The target is the bacterial CRISPR-associated endoribonuclease Cas2.

Target sequence: MYCILVYDISDKRVAKVLKHCRQFLNWIQNSVFEGELTEAKIEEMLIGIKKIIKKEEDSVILFSMQSNKYLKKEILGVEKSQLISNYI

Starting nanobody, numbered sequentially along the chain: QVQLQESGGGLVQAGGSLRLSCAASGNIADLNLMGWYRQAPGKEREFVASIFDEDILMYADSVKGRFTISRDNAKNTVYLQMNSLKPEDTAVYYCAVINIRRRRHLSLEEYWGQGTQVTVSS

All structures and effects described here come from computation rather than from experiment.

The first round applies I56L+H105G to the starting nanobody, the initial reference. Its Ile56, in CDR2, rests against target Tyr2, Ile4 and Glu34, and its His105, in CDR3, against target Val78. The pair is predicted to improve binding and becomes the reference. Leu56 now meets target Ile28 and Glu34, while the Gly105 backbone hydrogen-bonds to target Asp8. Binder Arg103, Arg104 and Leu106 also gain backbone hydrogen bonds to target Lys80. Glycine's flexibility may let the loop settle closer, although neither edit is tested alone.

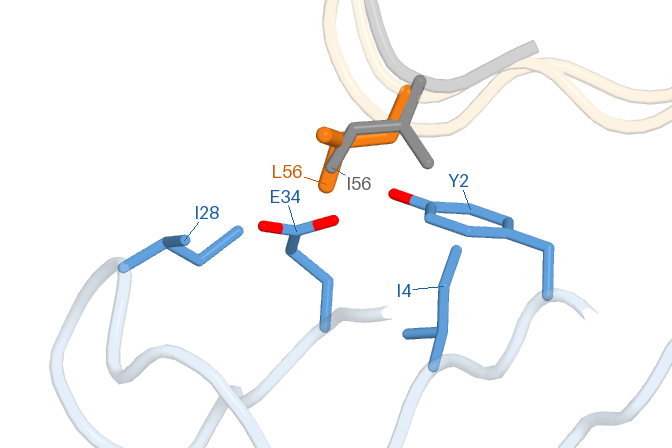
I56L beside target Tyr2, Ile4, Ile28 and Glu34, with the old side chain gray, the new one orange and target residues blue. The close-ups each come from a single predicted structure, whose polar contacts are dashed; the discussion ignores those that don't recur across predictions.

L33T+I100R replaces Leu33 in CDR1, which touches target Phe63, and Ile100 in CDR3, which touches target Val6 and Phe63. Binding is predicted to be severely impaired, and the edits are dropped. No reliable pose emerges, but polar and charged groups plausibly suit this hydrophobic patch poorly.

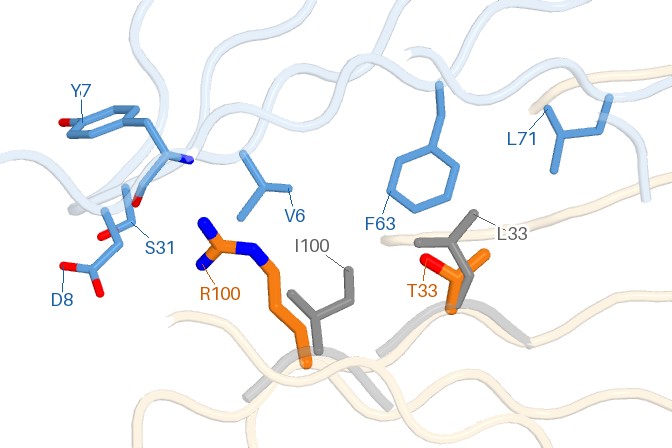
L33T+I100R overlaid on the reference pose, near target Val6, Phe63 and Leu71.

F52L shrinks a CDR2 residue lying on target Ile4 and Val32. Predicted binding is essentially unchanged, so the reference stays. Leu52 keeps only Ile4, while binder Leu31 picks up Val32 and binder Leu56 reaches Ile4. These neighbours may compensate for the missing ring.

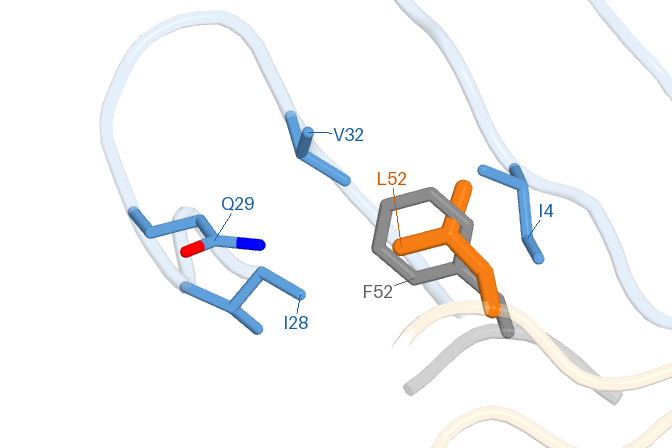
F52L with target Ile4, Ile28, Gln29 and Val32.

I98R+S107D alters two CDR3 residues: Ile98 contacts target Ile88, and Ser107 lies against target Lys80, hydrogen-bonding to its backbone. The variant is predicted to impair binding greatly and is discarded. The pose shifts, Arg98 merely grazes target Phe63 and Leu71, and Asp107 finds no lasting partner. Both charges seem to give up existing contacts for little return.

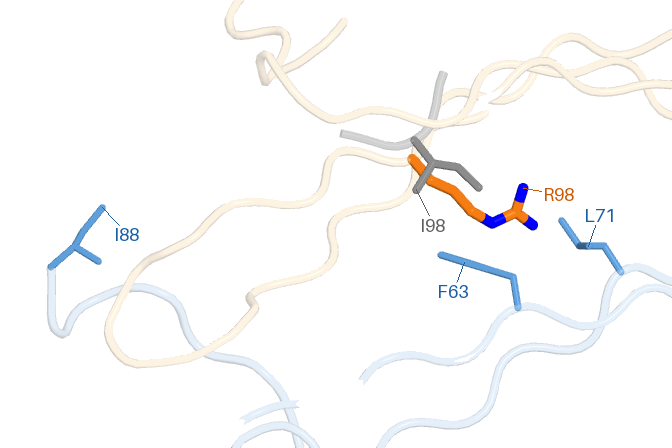
I98R with target Phe63, Leu71 and Ile88.

The next round, D53L, concerns a CDR2 aspartate with no persistent target contact. This edit is predicted to improve binding and joins the reference. Leu53 packs against target Gln29, and binder Phe52 gains target Val6. An unpaired carboxylate is costly to shield from water, so a nonpolar side chain probably fits this edge better.

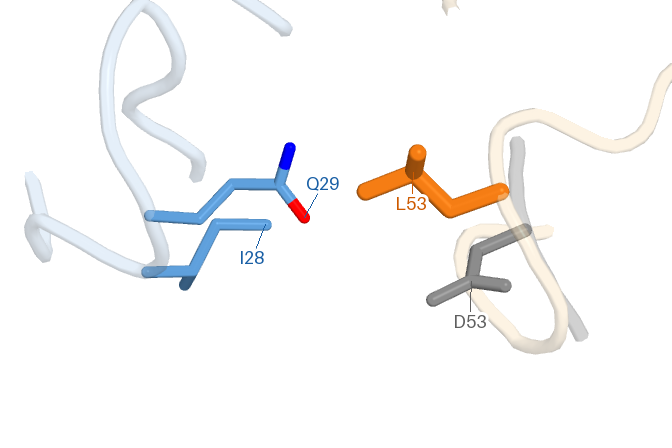
D53L with target Ile28 and Gln29.

G105D+L108E places two acids in CDR3. Beforehand, the Gly105 backbone bonds to target Asp8, and Leu108 touches target Ile61, Phe63 and Lys73, with a backbone bond to target Ser81. A large impairment of binding is predicted, and the reference stands. Asp105 and Glu108 form salt bridges with target Lys80 and Lys73, respectively. However, position 108 leaves Ile61 and Phe63, and binder Arg103 and Arg104 lose their bonds to Lys80. The new ion pairs apparently cannot repay these losses.

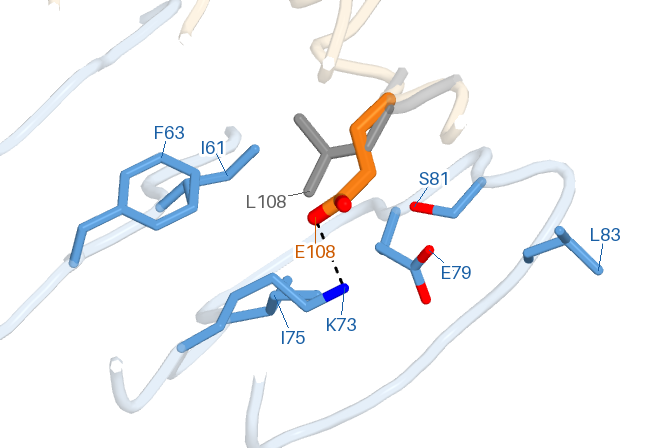
L108E among target Ile61, Phe63, Lys73, Ser81 and Leu83.

In L53N+E109V, the outgoing Leu53 contacts target Gln29, while Glu109 in CDR3 only brushes target Ile84. The pair is predicted to impair binding sharply and is rejected. The model yields no dependable pose to inspect. A preference for nonpolar residues at 53 would fit both this result and D53L, but Val109 could equally be responsible.

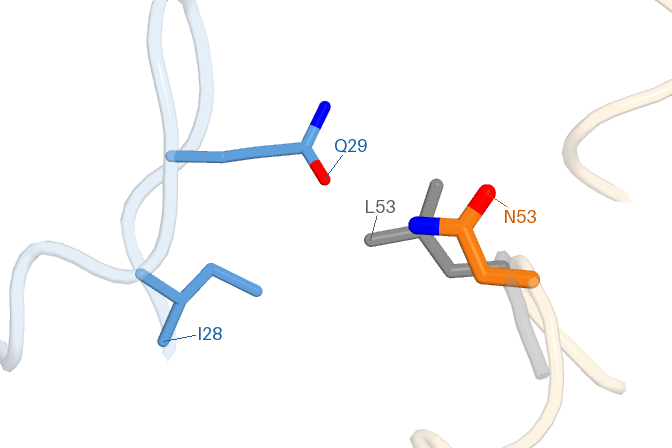
L53N overlaid on the reference pose, near target Ile28 and Gln29.

F52L+S107V revisits Phe52, now touching target Ile4, Val6 and Val32, and Ser107, still bonded to the backbone of target Lys80. Together they are predicted to improve binding, and both are carried forward. Leu52 retains Ile4, binder Leu31 takes up Val32, and binder Met58 gains target Ser64. Val107 gives up the hydrogen bond but stays against Lys80, perhaps favoring the lysine's aliphatic stem. The earlier neutral result for F52L points toward valine as the cause, though that test lacked Leu53.

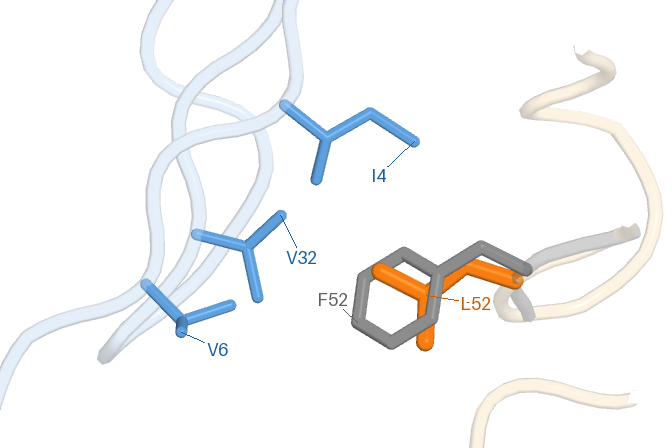
F52L with target Ile4, Val6 and Val32.

L106F+L108R changes two CDR3 leucines. Leu106 nestles among target Val6, Tyr7, Asp8, Ser59, Val60 and Ile61, with backbone bonds to target Ser59 and Lys80. Leu108 contacts target Ile61 and Lys73, with a backbone bond to target Gln82. Binding is predicted to be strongly impaired, and neither edit is kept. With no credible pose, the reason is conjectural: phenylalanine may crowd its site, and arginine may be repelled by Lys73.

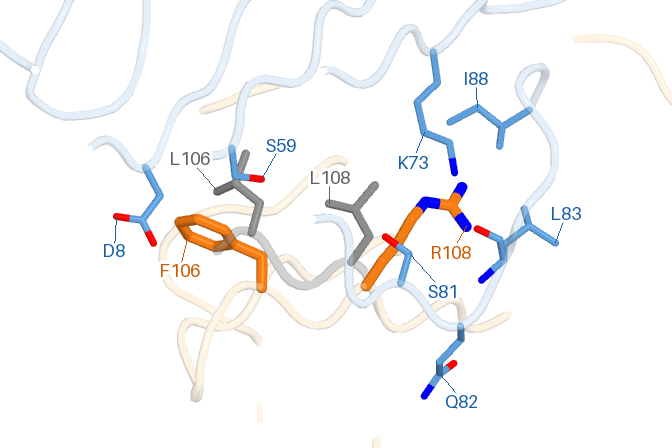
L106F+L108R overlaid on the reference pose, near target Asp8, Ser59, Lys73 and Gln82.

L57A+R101P involves Leu57 in CDR2, which skims target Tyr2, and Arg101 in CDR3, which has no stable target partner. The combination is predicted to impair binding markedly and is set aside. Neither position changes its contacts, yet binder Leu106 loses target Val60 and its backbone bond to target Lys80. Proline restricts the backbone and might distort CDR3, although alanine's share is unknown.

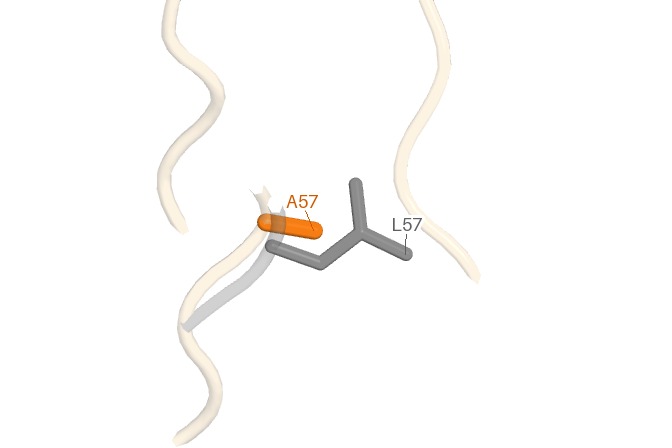
L57A, with no target residue close enough to be drawn.

L108H changes only the leucine lying on target Ile61 and Lys73. The prediction is a large impairment of binding, so leucine stays. His108 keeps both neighbours and hydrogen-bonds to target Lys73 and Ser81, but its backbone bond to target Gln82 disappears, as does that between binder Leu106 and target Lys80. A polar ring may pull the loop out of register, consistent with the poor showing of the variants carrying glutamate or arginine here.

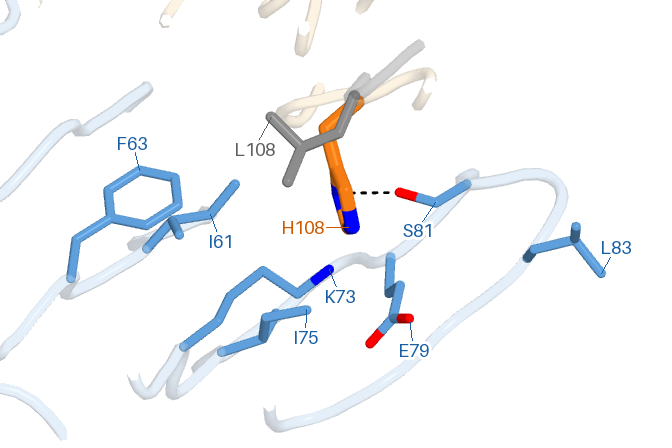
L108H among target Ile61, Phe63, Lys73 and Ser81.

L31I+I98A edits Leu31 in CDR1, which contacts target Val32, and Ile98, which contacts target Ile88. Predicted binding is heavily impaired, leaving the reference in place. Ile31 only grazes target Ser31, Ala98 scarcely reaches Ile88, and binder Leu106 again loses its bond to target Lys80. Altered branching and a shorter side chain probably loosen the hydrophobic fit.

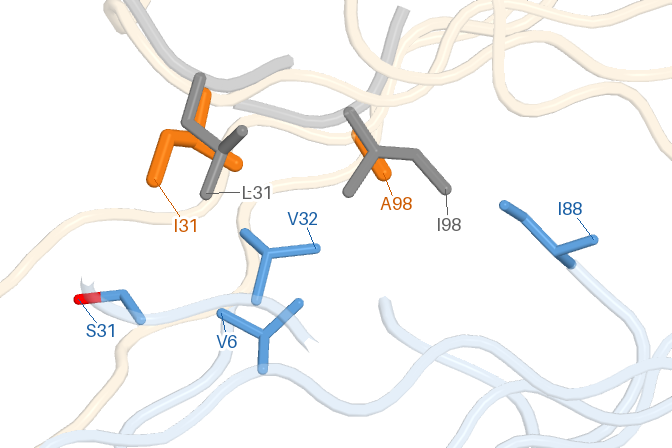
L31I+I98A with target Val6, Ser31, Val32 and Ile88.

Y59W+L106M swaps Tyr59, a CDR2 residue just touching target Met65, and Leu106, seated between the target strands bearing Val6 and Ile61. These edits are predicted to impair binding and are not retained. Trp59 remains peripheral. Met106 preserves the backbone bonds and adds one to target Val78, but stops packing against target Asp8 and Val60. Unbranched methionine may fill the site less well, though tryptophan could also contribute.

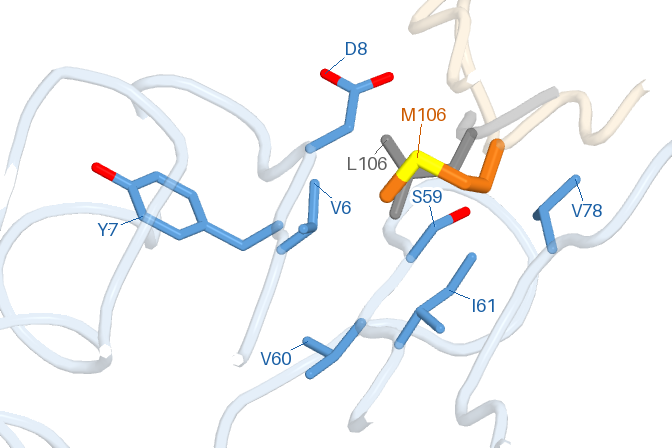
L106M among target Val6, Tyr7, Asp8, Ser59, Val60, Ile61 and Val78.

In M58I+I98W, the outgoing Met58 of CDR2 spans target Tyr2, Ile4, Ser64 and Leu71, and Ile98 sits on target Ile88. Impaired binding is predicted, and the reference is unchanged. Ile58 trades Ile4 and Ser64 for target Met65, Trp98 gains no partner beyond Ile88, and binder Leu33 loses target Phe63. Methionine's reach may be missed, or the indole may displace its neighbours.

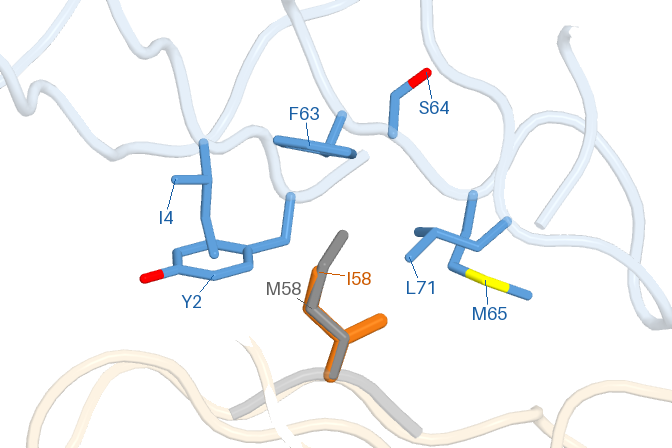
M58I with target Tyr2, Ile4, Ser64, Met65 and Leu71.

R102G removes a CDR3 side chain that forms a salt bridge with target Asp8 and a hydrogen bond with target Ser31. The edit is predicted to impair binding, so arginine remains. Gly102 makes only glancing contact with Asp8. Since nothing else changes at the interface, the lost polar interactions are the likely cause.

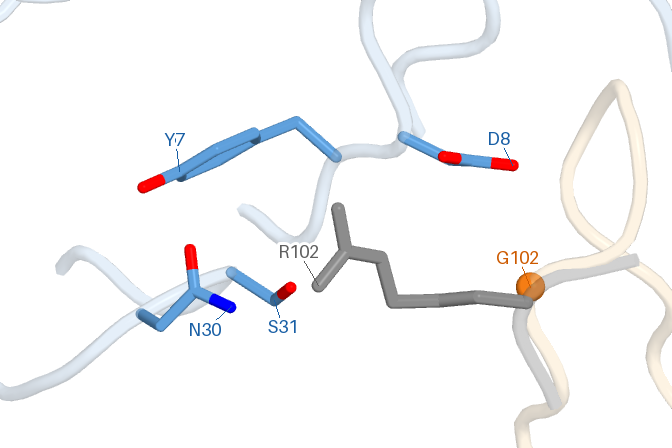
R102G with target Tyr7, Asp8, Asn30 and Ser31.

L31W+E109H replaces Leu31, on target Val32, and Glu109, now lightly touching target Gln82. The pair is predicted to impair binding severely and is dropped. Trp31 spreads over target Val6, Ser31 and Val32, while His109 stays marginal. Binder Ile100 loses Val6, and binder Leu106 loses target Val60 and its bond to target Lys80. The indole may crowd CDR3, although an effect of histidine cannot be excluded.

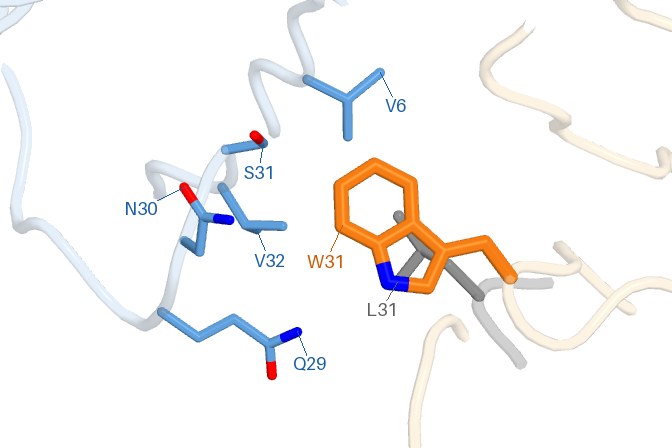
L31W with target Val6, Gln29, Asn30, Ser31 and Val32.

The best design overall is the reference from round eight, carrying F52L+D53L+I56L+H105G+S107V. It is predicted to improve binding greatly over the start, with moderate confidence in the modelled interface.

Final sequence: QVQLQESGGGLVQAGGSLRLSCAASGNIADLNLMGWYRQAPGKEREFVASILLEDLLMYADSVKGRFTISRDNAKNTVYLQMNSLKPEDTAVYYCAVINIRRRRGLVLEEYWGQGTQVTVSS

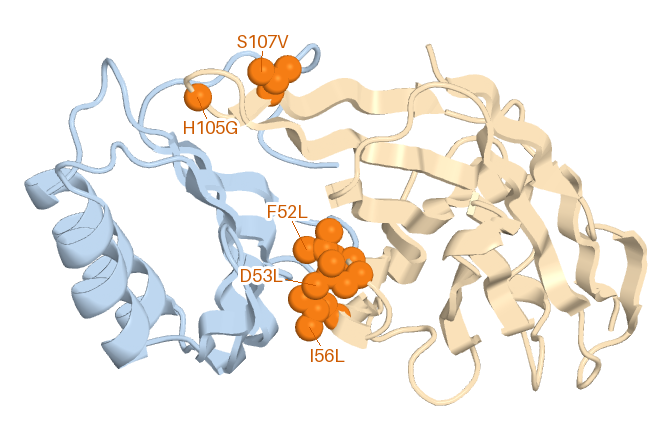
The final complex, with the target pale blue, the binder pale orange and side chains that differ from the start as orange spheres.

Against Cas2, the predictions favor a binder that covers the hydrophobic strands with aliphatic side chains and secures CDR3 through its backbone. Binder Leu106 and Leu108 carry the packing around target Ile61, with a loop containing Gly105 and Val107 lying along target Lys80. Binder Arg102 supplies the charge that complements target Asp8. Leucines at binder positions 31, 33, 52, 53 and 56, together with Met58, Ile98 and Ile100, extend the nonpolar surface, although most are tested only in pairs. The unedited framework residues Phe47 and Tyr37 meet target Tyr70 and Ile88, respectively.

The predictions disfavor polar or charged replacements at the nonpolar positions, especially 108, and, more tentatively, bulky rings at 31, 98 and 106 or proline at 101. Every variant seen to lose the backbone bond between binder Leu106 and target Lys80 fares much worse, so new salt bridges or hydrogen bonds appear to be a poor exchange for a well-seated CDR3.